The target is a metalloprotease from Actinomadura: MRRTGRRTSRGRRTAWGGDGAVKVTVVRSGGFAGIRRRGEADSATDPMLARLAGRVDLSSVPPPGRIPDQFVYEIDIDGRHATVGEAQLSGPLRELVHHVLATGQPGG

The starting binder is a nanobody, numbered sequentially along its chain: EVQLVESGGGLVQAGGSLRLSCAASGSDVSKNNVGWYRQAPGKQRVVVASIDTLGIIDYSNSVKGRFTISRDNAKNTVYLQMNSLKPEDTAVYYCWLLDSGGVPYWGQGTQVTVSS

Modelled complex:
């Protein structure tokens, strides 16, 4: 079933994208261990997700830096993407990433 | 400096159990990436189990259900409980720690030999 449309920066359309529905995907890769892990969560089945995601501002996430053996986390919140290194994973972003990887759907 | 000392290896029959210990100093096992890898003669090192900085535990497919990684933060020690051991588990086992700067450390290893 089609939900409301996606948020874009263009065009004339019905405003949406803040209706409380959110999907989050996290992929942890690299690291000394080399074990890739993926999680995904959807606020439709995950009652904590919208609150956790709402505290995160991906536009303020610093780039991961050049730390050769750290894990790297690729985060997607409703099509908005960021990449963060393990050394910079803190605060609300850390809580969201932990939640999605520990309790989210395996997806892959 | 960071030092890791592995112990608890030995000779055991297939189906048996061993518990490996890794005593750490100079860095905190509770806050860093830690784990175990093993190396059999003439083979590359293979990661067996890890705990990331979030506390998320992962195992290689070959040991899932048989091995359990844990840590005791008060003793600054990482453990590997190995059950249902198989001859293909024979290797030198190393614990590792990745500090906050991303620098890896490991000890001298402990030999595990599983006889059939």
């Amino acid at each position: 079933m089609r939900r409301t449309g996606r948020r874009t920066s263009r065009g004339r359309r019905t405003a949406w994208g803040g209706d409380g529905a959110v999907k989050v995907t996290v992929v942890r890769s690299g690291g000394f261990a080399g074990i890739r892990r993926r999680g995904e969560a959807d606020s439709a089945t995950d009652p904590m997700l919208a609150r956790l995601a709402g505290r995160v501002d991906l536009s303020s996430v610093p780039p991961p830096g050049r730390i050769p053996d750290q894990f790297v986390y690729e985060i997607d919140i409703d099509g908005r993407h960021a990449t963060v290194g393990e050394a910079q994973l803190s605060g609300p972003l850390r809580e969201l990433v932990h939640h999605v990887l520990a309790t989210g759907q395996p997806g892959g | 400096e960071v030092q890791l000392v592995e112990s608890g290896g030995g000779l055991v029959q297939a189906g048996g159990s061993l518990r490996l210990s890794c005593a750490a100093s100079g860095s905190d096992v509770s806050k860093n990436n830690v784990g175990w890898y093993r190396q059999a003669p003439g083979k590359q090192r293979v990661v067996v189990a890890s705990i990331d900085t979030l506390g998320i535990i992962d195992y290689s497919n070959s040991v899932k259900g048989r091995f359990t990684i844990s840590r005791d933060n008060a003793k600054n020690t990482v453990y590997l409980q190995m059950n249902s051991l198989k001859p293909e588990d024979t290797a030198v086992y190393y614990c590792w720690l990745l500090d906050s700067g991303g620098v890896p450390y490991w000890g001298q290893g402990t030999q595990v030999t599983v006889s059939s």

None of these binders has been made or assayed, so every structure and outcome below is computed.

## Round 1: N33V

The binder's Asn33, in CDR1, lies against target Phe71 and hydrogen-bonds to target Glu86. With valine here, the design is a far poorer predicted binder, and the starting sequence remains the baseline. No reliable pose emerges. Valine is similar in size but cannot donate a hydrogen bond, which probably leaves the carboxylate without a partner.

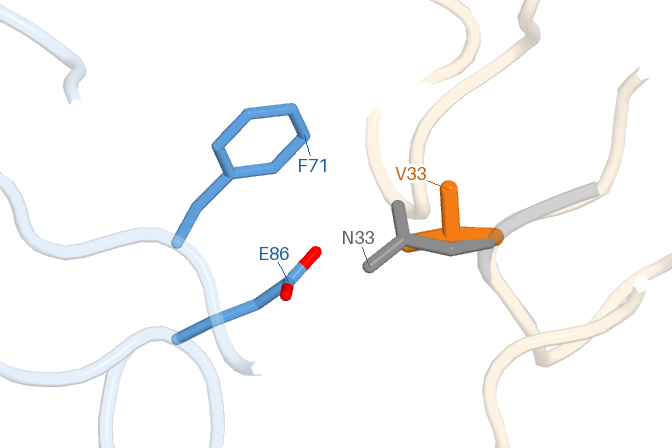
N33V laid onto the earlier pose near target Phe71 and Glu86, with the old side chain gray, the new one orange and target residues blue. These views use one predicted model apiece and draw its polar contacts as dashes; the discussion ignores those that don't recur across predictions.

## Round 2: D28T and I57P

Asp28 in the binder's CDR1 has no consistent target contact, while Ile57 in CDR2 only grazes target Arg37. The pair underperforms badly in silico and is dropped. The binder has no well-defined placement. Proline may restrict the CDR2 backbone, but the two effects cannot be separated.

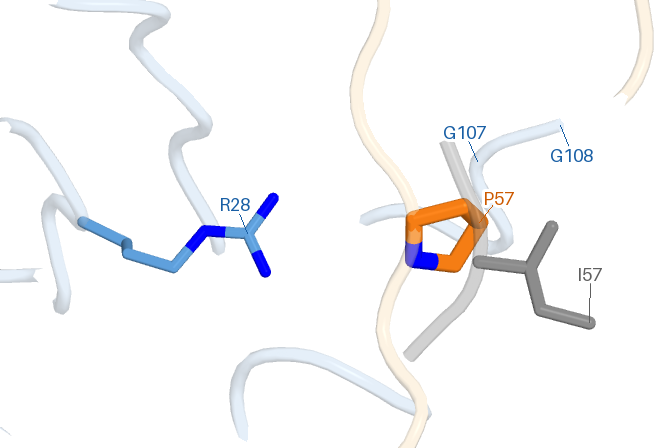
I57P, with target Arg28, Gly107 and Gly108.

## Round 3: I56F

Ile56, in CDR2, rests on target Arg37, His98 and Leu101. Phenylalanine is predicted to stabilize the complex, and this variant becomes the baseline. The ring keeps those partners and also reaches Ala102 on the target helix. Covering more of this partly hydrophobic surface apparently outweighs the loss of a backbone hydrogen bond between binder Thr53 and target Glu86.

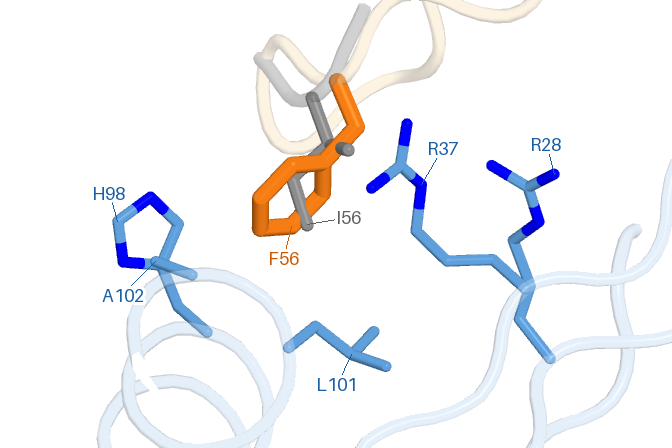
I56F among target Arg28, Arg37, His98, Leu101 and Ala102.

## Round 4: L54P

Leu54 of CDR2 nestles among target Tyr73, Leu89, Arg94 and His98, where a strand meets the helix. The proline variant is expected to be a much weaker binder, so leucine stays. The modelled complex is uncertain. Proline likely falls short of filling the pocket and may also distort the loop.

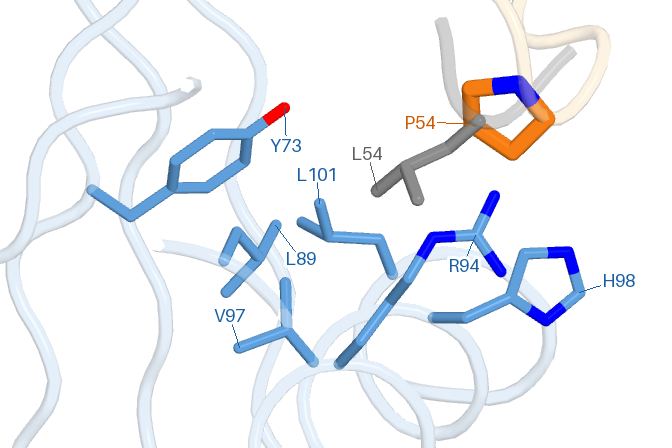
L54P laid onto the earlier pose, with target Tyr73, Leu89, Arg94, Val97, His98 and Leu101.

## Round 5: L54Y

Tyrosine now replaces the same leucine, between target Tyr73, Leu89, Arg94 and His98. This is predicted to destabilize the complex severely, and the baseline holds. No dependable pose results. A long, rigid ring with a polar tip plausibly fits poorly in a space that suits a branched aliphatic group.

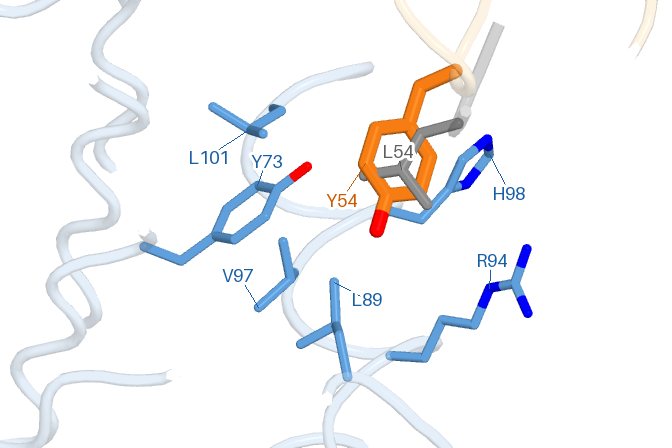
L54Y beside target Tyr73, Leu89, Arg94, Val97, His98 and Leu101.

## Round 6: F56L and D58Y

In CDR2, Phe56 covers target Arg37, His98, Leu101 and Ala102, while Asp58 forms salt bridges with target Arg28 and Arg37 and touches Ile35. The double mutant is a much poorer predicted binder and is set aside. Its docking is unresolved. Losing the ring, the negative charge or both could be responsible.

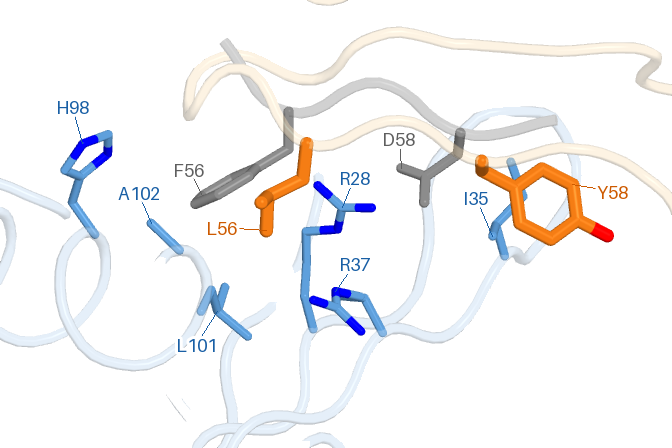
F56L and D58Y, with target Arg28, Ile35, Arg37, His98, Leu101 and Ala102.

## Round 7: S50G and D58S

Ser50, in CDR2, just brushes target Ala33, and Asp58 pairs with the target's Arg28 and Arg37. Together the mutations underperform by a wide margin in silico, and neither is kept. There is no trustworthy pose. Serine cannot balance the arginines' charge, which seems the likelier problem, although glycine could also loosen the binder's strand.

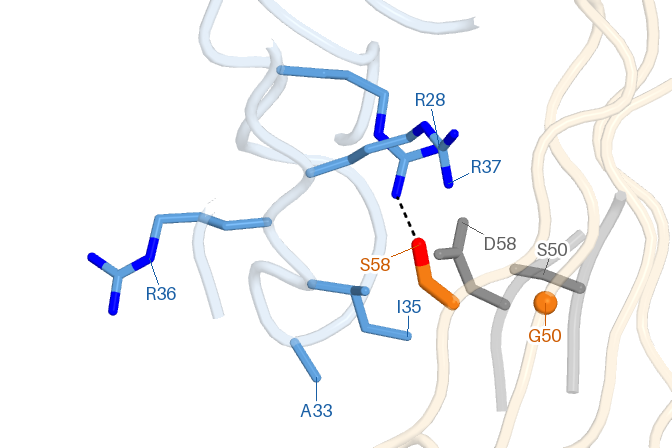
D58S and S50G near target Arg28, Ala33, Ile35, Arg36 and Arg37.

## Round 8: V34M and I57P

Val34 in CDR1 makes no persistent target contact, and in this baseline Ile57 hydrogen-bonds through its backbone to target Arg37. The variant is expected to be a weaker binder and is not carried forward. Met34 stays out of the interface and Pro57 keeps the hydrogen bond, so the contacts do not explain the decline. Proline at 57 is shared with round 2, making it suspect, though neither round isolates it.

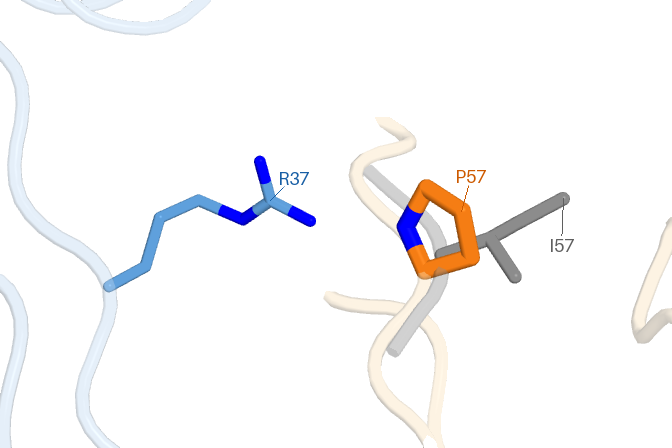
I57P next to target Arg37.

## Round 9: L54S

This mutation puts serine where Leu54 meets target Tyr73, Leu89, Arg94 and His98. The result is a far poorer predicted binder, leaving the baseline unchanged. No convincing pose is found. A small polar side chain presumably leaves the pocket empty. Taken with proline and tyrosine, this suggests that both leucine's shape and its hydrophobicity matter.

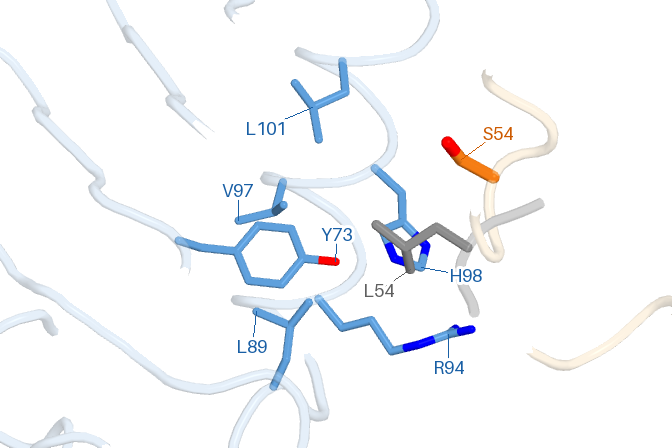
L54S, with target Tyr73, Leu89, Arg94, Val97, His98 and Leu101.

## Round 10: D58Y

Asp58, the partner of target Arg28, Arg37 and Ile35, changes to tyrosine on its own. The mutation is predicted to destabilize the complex greatly, so aspartate remains. Again the placement is unreliable, probably because a bulky neutral ring cannot replace the salt bridges. This change alone could account for round 6, which leaves the effect of F56L unknown.

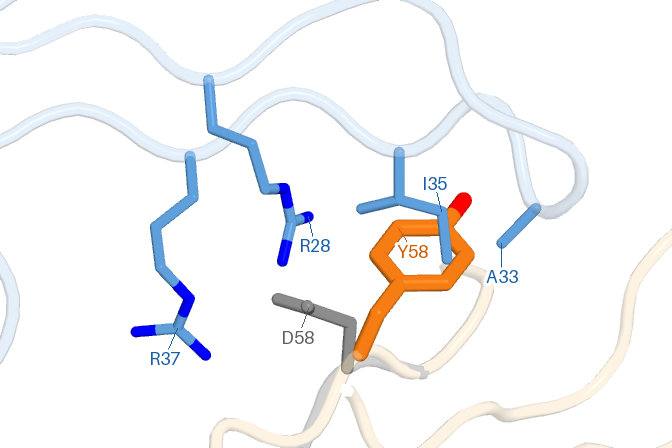
D58Y laid onto the earlier pose, near target Arg28, Ala33, Ile35 and Arg37.

## Round 11: Y59L

Tyr59, at the end of CDR2, makes only glancing contact with target Ile35. Leucine performs about the same in silico and is not adopted. It has no regular target contact, suggesting that the tyrosine contributes little to the interface.

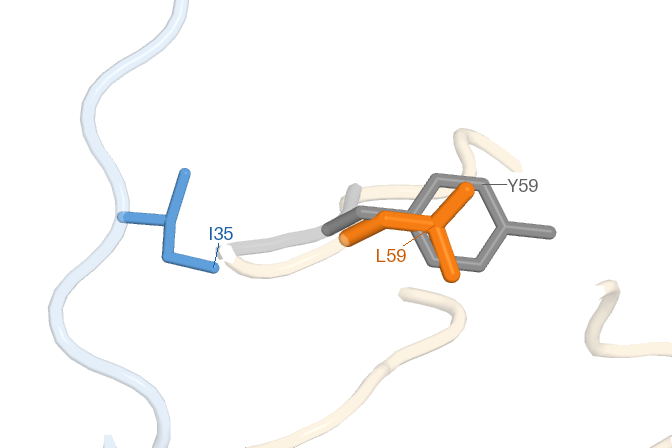
Y59L and target Ile35.

## Round 12: S50V and G102R

Ser50 in CDR2 skims target Ala33, and Gly102 in CDR3 lightly touches target Ile67 and Asp69. The combination is expected to be a stronger binder, and both mutations enter the baseline. Val50 now sits firmly against Ala33, while Arg102 finds no steady partner. Added hydrophobic packing is a plausible explanation, but neither mutation is tried alone.

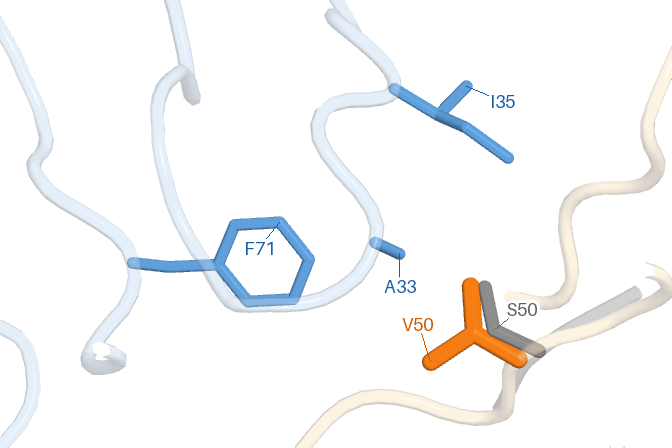
S50V beside target Ala33, Ile35 and Phe71.

## Round 13: D58E

Asp58, which bridges target Arg28 and Arg37 next to Ile35, is lengthened by one methylene. Glutamate makes a far poorer predicted binder, and the baseline stands. It retains both salt bridges and the Ile35 contact, but binder Val50 leaves target Ala33, and binder Thr53 and Ile57 lose their hydrogen bonds to target Glu86 and Arg37, respectively. The longer side chain appears to push CDR2 out of position, so charge alone is not enough.

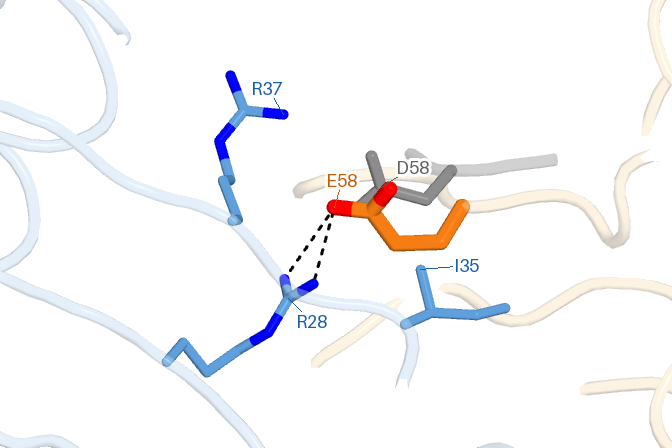
D58E with target Arg28, Ile35 and Arg37.

## Round 14: P104L

Pro104, in CDR3, lies against target Phe32. The leucine variant outperforms the baseline in silico and replaces it. Leu104 still meets Phe32, and new contacts form between binder Val47 and target Phe32, binder Val50 and target Phe71, and binder Arg102 and target Ile67. In exchange, binder Tyr37 loses a hydrogen bond to the Phe32 backbone, Val47 leaves target Ile35, and Thr53 loses its hydrogen bond to target Glu86. The more flexible leucine seems to let the interface settle into better hydrophobic packing.

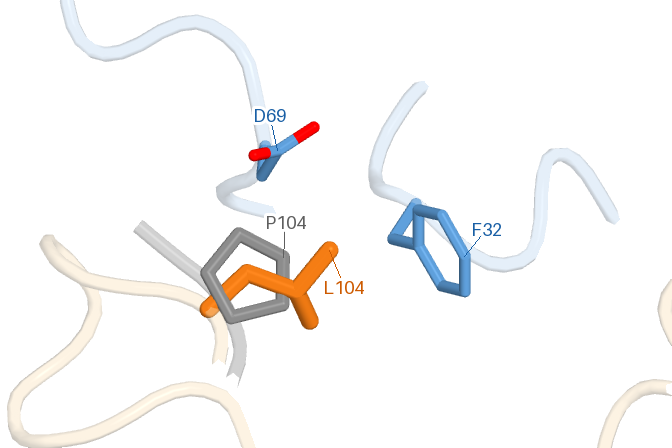
P104L near target Phe32 and Asp69.

## Round 15: Y59D

Tyr59, on the fringe of target Ile35, is exchanged for aspartate. Predicted binding is essentially unchanged, and tyrosine is retained. Asp59 likewise only grazes Ile35, consistent with a peripheral position that tolerates quite different chemistries.

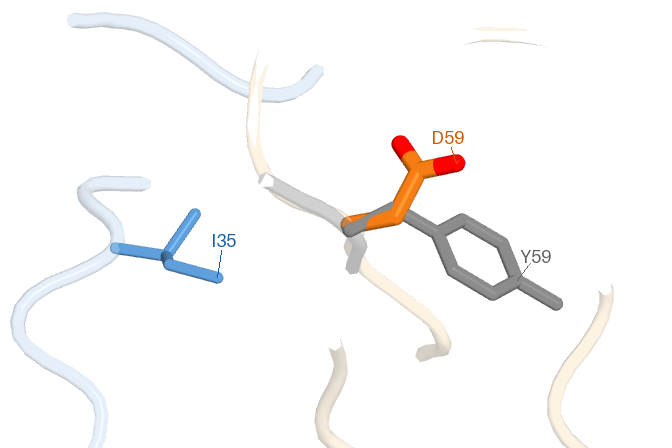
Y59D alongside target Ile35.

## Round 16: N32D

Asn32 in the binder's CDR1 has no lasting contact with the target. Aspartate neither stabilizes nor destabilizes the predicted complex appreciably, so the baseline is kept. Asp32 also stays clear of the target, which probably explains why the added charge matters little.

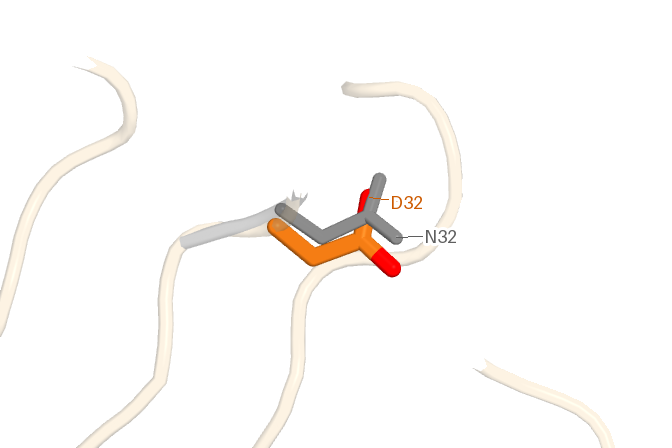
N32D, with no target residue close enough to be drawn.

## What the target wants

The best design comes from round 14 and carries S50V, I56F, G102R and P104L. It is a far better predicted binder than the start, with a confidently modelled interface.

Its sequence is: EVQLVESGGGLVQAGGSLRLSCAASGSDVSKNNVGWYRQAPGKQRVVVAVIDTLGFIDYSNSVKGRFTISRDNAKNTVYLQMNSLKPEDTAVYYCWLLDSGRVLYWGQGTQVTVSS

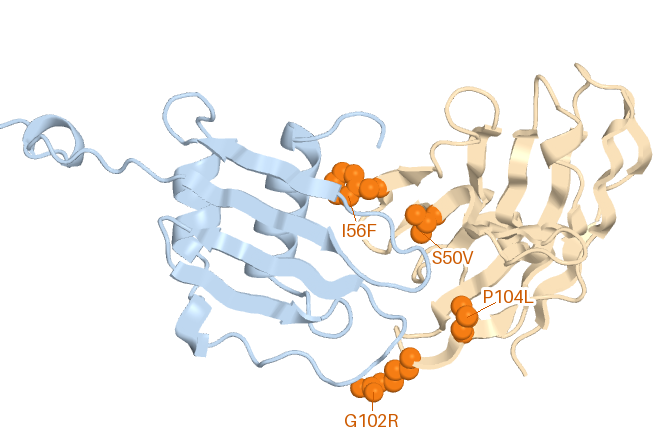
The whole final complex, with the target pale blue, the binder pale orange and side chains that differ from the start as orange spheres.

The predictions favor an interface centered on CDR2. Binder position 54 wants leucine in the pocket formed by target Tyr73, Leu89, Arg94 and His98. Position 56 does well with an aromatic ring against the target helix, and position 58 calls for the short carboxylate of aspartate facing target Arg28 and Arg37, with binder Asp52 also engaging Arg28. In CDR1, Asn33 supplies a hydrogen bond to target Glu86 that appears worth preserving.

The target's Phe32 and Ala33 favor a hydrophobic cradle, with binder Tyr37, Arg45, Val47, Trp96 and Leu104 around the ring and Val50 against Ala33. The benefit of Val50 cannot be separated from that of Arg102, while binder positions 32 and 59 tolerate the substitutions tried.

The predictions argue against valine at binder position 33, against proline, tyrosine or serine at 54, against neutralizing or lengthening Asp58 and, less certainly, against proline at 57.